# Substitutions in a minibinder against a DUF6504 domain-containing protein

The target is a DUF6504 domain-containing protein from an Anaerolineae bacterium.

Target sequence: MPTTIFQLITVELPVGAGHDALPAAFWWHGRRYEIAGYGRRWQDEDESWQHLLAQTRAGDTVELRRHGQTGEWQLARAWWQDAAV

Starting binder: GELSRREIIDAFFEFLGEHVDEIRSDADLERFFERFADEIARRSGRLSERQRRIIERIYGQIEFMLEDPAELGRLIRERPEELRRNLEEFLAQ

Predicted structure:
Amino acid sequence: MPTTIFQLITVELPVGAGHDALPAAFWWHGRRYEIAGYGRRWQDEDESWQHLLAQTRAGDTVELRRHGQTGEWQLARAWWQDAAV
Amino acid sequence: GELSRREIIDAFFEFLGEHVDEIRSDADLERFFERFADEIARRSGRLSERQRRIIERIYGQIEFMLEDPAELGRLIRERPEELRRNLEEFLAQ
Repeated sequence: MPTTIFQLITVELPVGAGHDALPAAFWWHGRRYEIAGYGRRWQDEDESWQHLLAQTRAGDTVELRRHGQTGEWQLARAWWQDAAV
Repeated sequence: GELSRREIIDAFFEFLGEHVDEIRSDADLERFFERFADEIARRSGRLSERQRRIIERIYGQIEFMLEDPAELGRLIRERPEELRRNLEEFLAQ
């Protein structure tokens, strides 16, 4: 089953992109995860979180989410290719 | 004993064919993979960490590919060999 995380992350946006662009990479526990592709997106019923599935260059599938009010990003869940980091 | 990657992929398509009509939501998809993990454990005598990783990677790829879990049935009816090839290539990385 996926690893449940729900921790704050730092995202990198594409060069020249606006603040609402999708992340090109993220940092978690001192490691950089380059994003190779995006999957589906959805919003919570109360619109508090905007969710994004992404696949890292290494082949991990991750759920990222951005808070609608604060703009903070979290790593919510991960389907790691290897044993958990 | 422990199932190989190919045996787990084969079992996945068997189990999916039996249960896909039950999959309408993300919660259904999660329940399906929990049951699938139990089935692999039953076939192999236990669920090894290697087998768990393969199942989790299949699950992650399915989540990544789908716009809607309810469309998984249509995908396996219309393009089953394409889905199998995708999973085989993904898991070989």

All structures and binding effects described here are model predictions, and experiments could show otherwise.

## Around the target's N-terminus

The E56T mutant ranks higher than the starting design and becomes the current lead. In the binder's third helix, E56 lies against target M1 and W79. Threonine keeps the W79 contact and hydrogen-bonds to the M1 backbone, while binder R53 gains a contact with target Q81. A compact, uncharged side chain probably suits these nonpolar neighbors better than a carboxylate does.

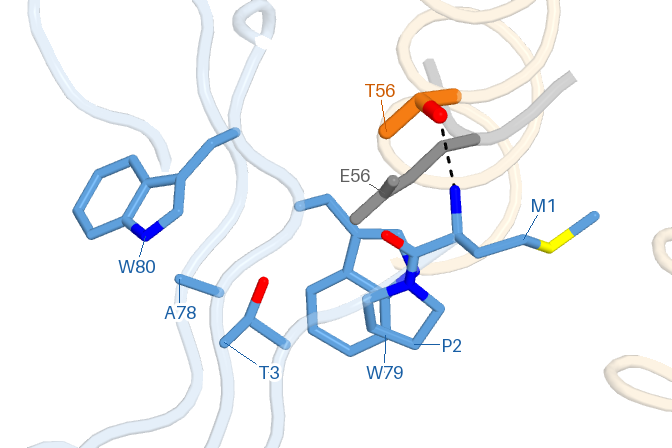
E56T, with the old side chain in gray, the new one in orange and target residues, including M1, W79 and W80, in blue. These views use one predicted model apiece and draw its polar contacts as dashes; the text goes by what most predictions agree on, which may be fewer bonds.

T56I ranks about level with the current lead, so threonine stays. Isoleucine rests against target M1 and W79 without the hydrogen bond. Binder R52 gains a bond to the target Q81 backbone, and binder F33 loses contact with M1. The tie suggests that the branched, uncharged character of both residues matters more than threonine's hydroxyl.

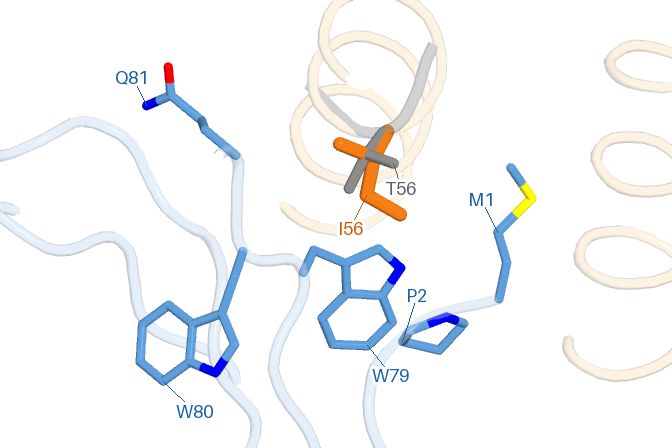
T56I beside target M1, W79 and Q81.

E34M, in the second helix, leaves the ranking essentially unchanged and is not kept. Both side chains touch target M1, and the more hydrophobic one finds no additional partner.

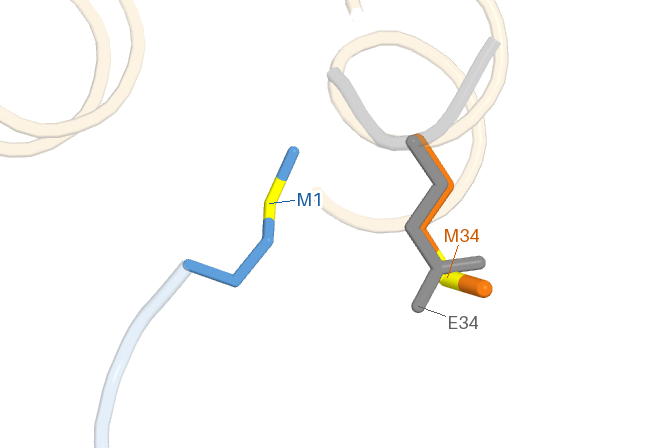
E34M next to target M1.

## The third helix and the target's strands

E63A is expected to be a stronger binder and becomes the current lead. Glutamate forms a salt bridge with target R40 and leans on W79, whereas alanine only grazes target R40 and L53. The backbone of binder L66 now hydrogen-bonds to R40. An exposed salt bridge is often worth little, and a smaller side chain may let the end of the helix settle against the target.

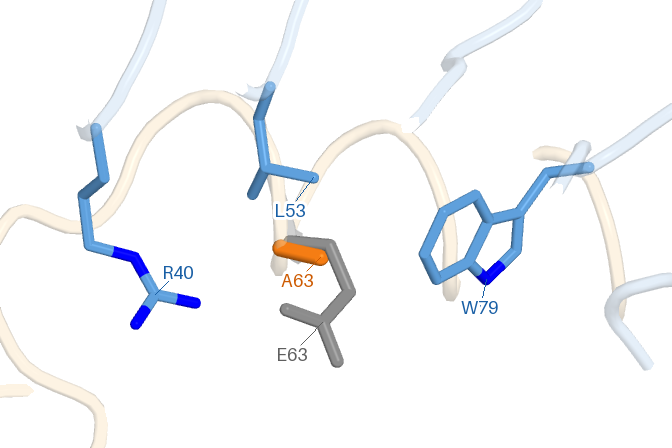
E63A among target R40, L53 and W79.

A63W ranks far lower, and alanine is retained. Tryptophan makes fuller contact with target R40, L53 and W79. However, the R40 hydrogen bond shifts from the backbone of binder L66 to that of E67, and binder R57 loses contact with target Q81. The large ring plausibly displaces the helix, outweighing the added packing.

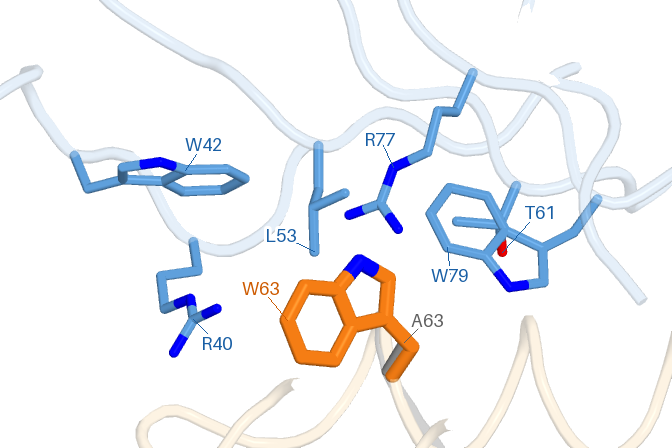
A63W with target R40, W42, L53 and W79.

The double mutant F33N/A63L is expected to be a much weaker binder and is set aside. Leucine reaches target L53 and W79, but asparagine hardly meets target M1, against which F33 rests. Binder T56 also loses its bond to M1, and binder Y59 separates from target M1 and P2. The grip on the N-terminus appears to loosen, although the effect cannot be assigned to either substitution alone.

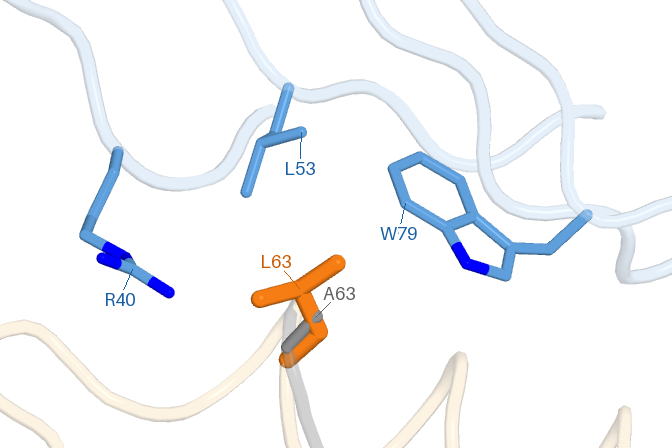
A63L near target R40, L53 and W79.

G60K falls far below the current lead and is discarded. The backbone of G60 hydrogen-bonds to target T61, whereas the mutant yields no reliable model of the complex. Such a close backbone approach probably leaves no room for a long, charged side chain.

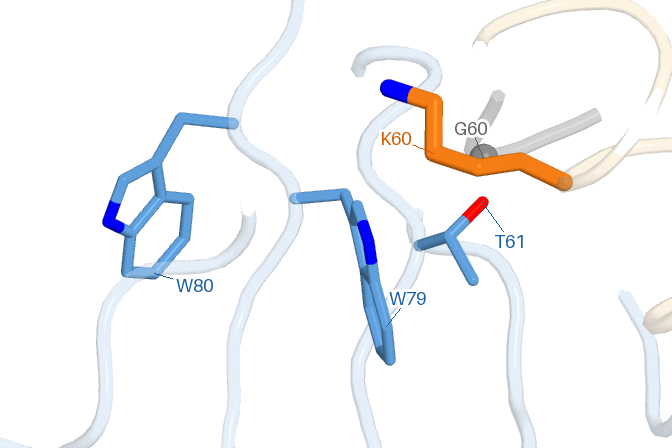
G60K with target T61, W79 and W80.

F64E/D68S also ranks much lower and is not adopted. F64 covers target G37, Y38, G39, A54 and Q55, while D68, in the following loop, only brushes target R40. The mutant cannot be placed on the target with confidence. Exchanging a broadly packed ring for a charge is the likelier cause, but the substitutions are not tested separately.

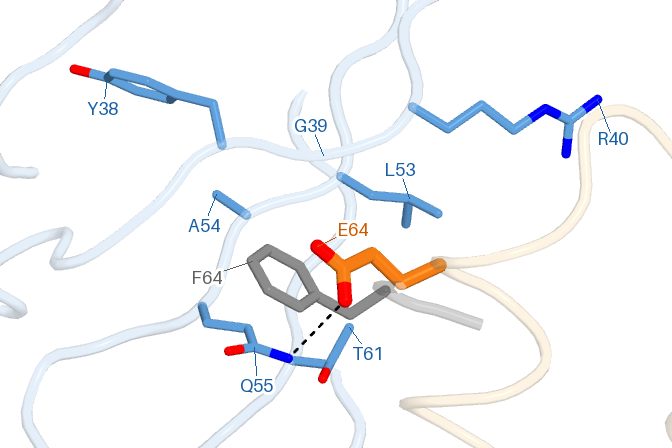
F64E over target Y38, G39, A54 and Q55.

## The second helix and its neighbors

E30Q makes no appreciable difference to the ranking, so E30 remains. Glutamate is at the fringe of target M1, and glutamine only skims target M1 and R77. Binder F64 picks up a contact with target T61, to no evident benefit. The charge at this peripheral position seems unimportant.

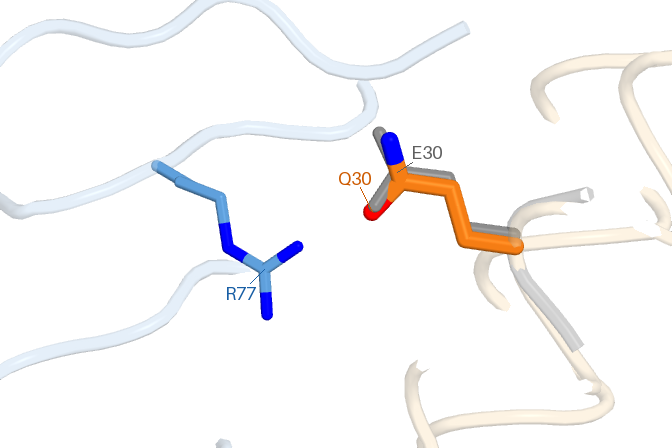
E30Q near target R77.

T56N/A63E is expected to be a weaker binder than the current lead and is dropped. Asparagine still touches target M1 and W79, but hydrogen-bonds to the backbone of W80 instead of M1. Binder R57 gains a bond to target Q81. Glutamate restores the salt bridge to target R40, and the bond from the binder L66 backbone disappears. This agrees with the earlier preference for alanine at 63, though asparagine may contribute too.

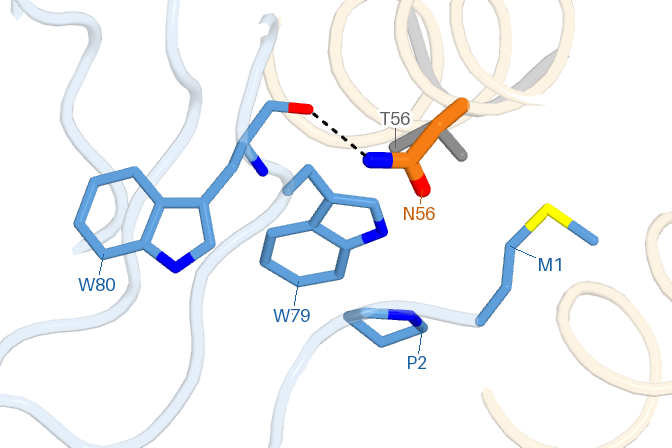
T56N beside target M1, W79 and W80.

With F33L the design ranks far lower, and phenylalanine stays. Leucine is hydrophobic but shorter, and scarcely reaches target M1. The aromatic ring may be needed both to cover the methionine and to support the binder's own helical packing. Loss of this ring could also account for the F33N/A63L result.

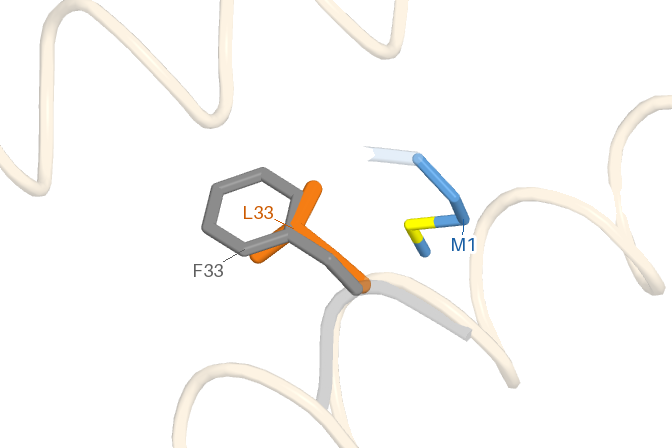
F33L next to target M1.

## The patch around target Q55 and G59

F90H, in the fifth helix, ranks higher and takes over as the current lead. Like phenylalanine, histidine lies against target G59, but it also hydrogen-bonds to that residue's backbone. In addition, binder R57 bonds to the target A58 backbone, and binder F64 contacts target T61. A polar ring may be the better match for exposed backbone.

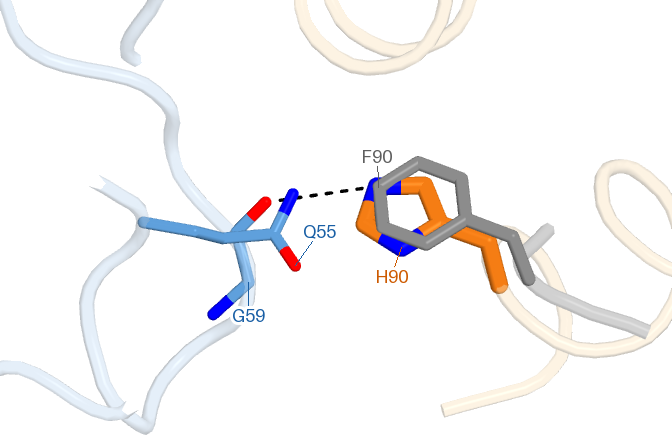
F90H with target Q55 and G59.

F64R is expected to be a far weaker binder and is not carried forward. Arginine keeps contact with target A54, Q55 and T61, bonds to the Y38 backbone, and pairs its own backbone with that of target R40. It no longer covers target G37 and G39, however. Binder H90 switches its hydrogen bond from target G59 to Q55, and binder R57 loses its bond to target A58. Glycines leave a strand's surface flat and open, and the new polar contacts apparently cannot replace a ring lying there.

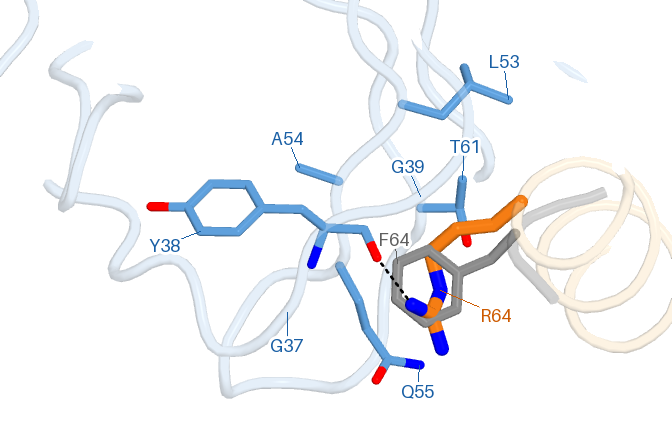
F64R over target G37, Y38, G39, A54 and Q55.

## The target's terminal segments

R53Y/R57G ranks higher, and both substitutions enter the current lead. Where R53 touches only target Q81, tyrosine extends along W80, Q81, D82 and A83 and hydrogen-bonds to the A83 backbone. Glycine at 57 gives up arginine's contacts with target A58 and G59 and barely meets Q81. Binder H90 leaves G59, and its backbone and that of binder A92 now bond to target Q81, which A92 also packs against. Broader coverage of the target's C-terminal tail may explain the gain, but neither substitution is isolated.

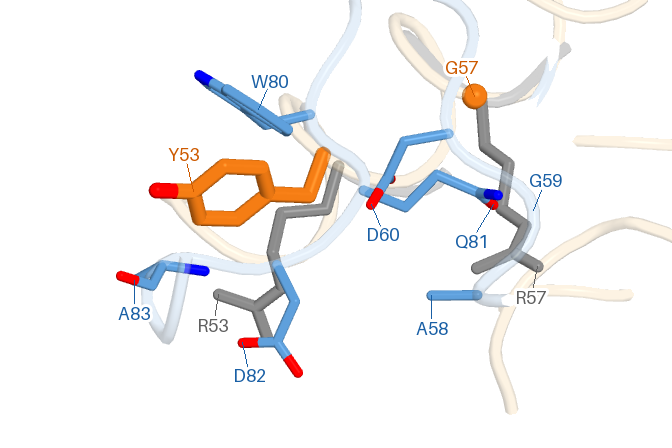
R53Y/R57G with target A58, G59 and W80 through A83.

Y53L ranks about the same, so tyrosine is retained. Leucine contacts target Q81, D82 and A83 but lacks the W80 contact and the hydrogen bond. Both therefore seem dispensable, and either hydrophobic side chain can serve along the tail.

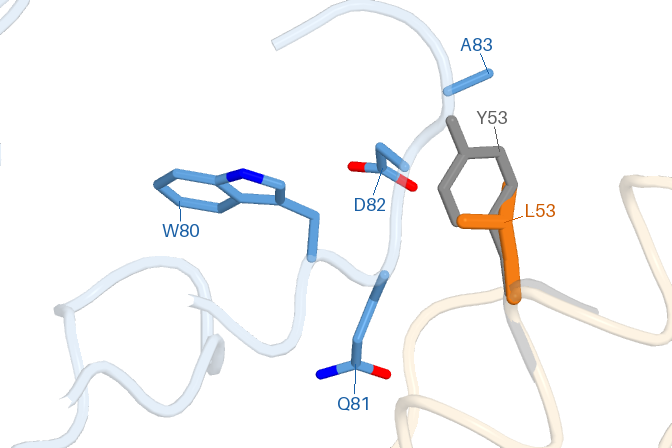
Y53L along target W80, Q81, D82 and A83.

E34L is likewise neutral in the ranking and is not kept. Leucine touches target M1 just as glutamate does. As with methionine, extra hydrophobicity here brings no predicted benefit.

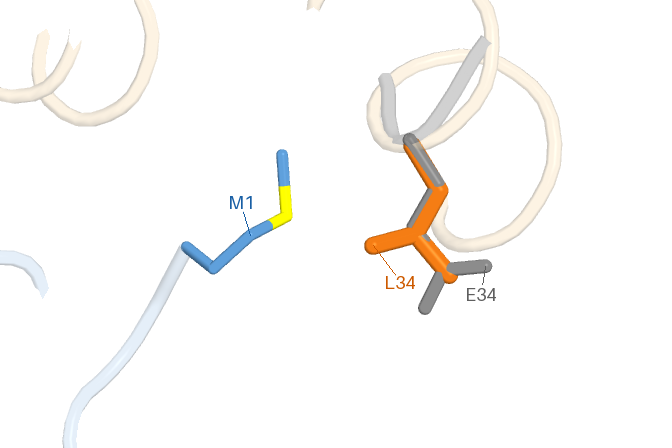
E34L next to target M1.

## What the predictions favor

The best design combines R53Y/E56T/R57G/E63A/F90H. It ranks far higher than the starting design, and its interface is modelled with confidence.

Final binder: GELSRREIIDAFFEFLGEHVDEIRSDADLERFFERFADEIARRSGRLSERQRYIITGIYGQIAFMLEDPAELGRLIRERPEELRRNLEEHLAQ

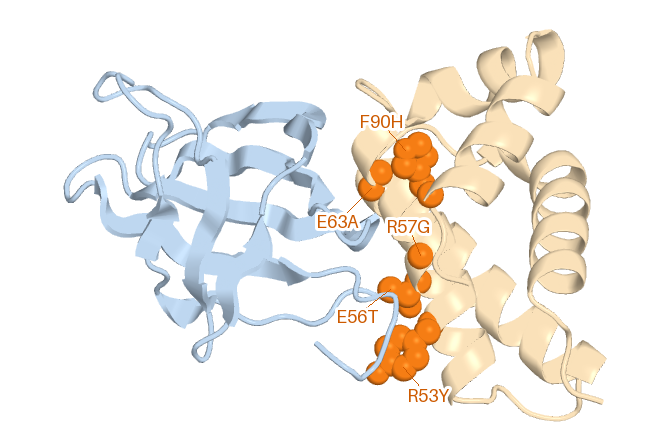
The final complex, with the target in pale blue, the binder in pale orange and side chains that differ from the start as orange spheres.

The predictions favor phenylalanine at two binder positions: 33, against target M1, and 64, over the strand surface around target G37 and G39. Between these anchors, the third helix does best with little bulk facing the target, with glycine at 60 near target T61 and alanine at 63 near target R40. Position 56 suits a branched, uncharged residue, threonine or isoleucine, beside target M1 and W79.

Toward the target's tail, tyrosine or leucine at binder position 53 works in combination with glycine at 57. Histidine is preferred to phenylalanine at 90, although the G59 bond it first makes is absent from the final model. Binder D26, Y59 and Q61 contact target R40, M1/P2/W79 and Q55, respectively, but are never varied, so their importance is unknown. Positions 30 and 34 tolerate the substitutions tried.

The predictions argue against a smaller side chain at binder position 33, a charge at 64, and large residues at 60 or 63, even when the substitution adds a salt bridge, hydrogen bonds or packing.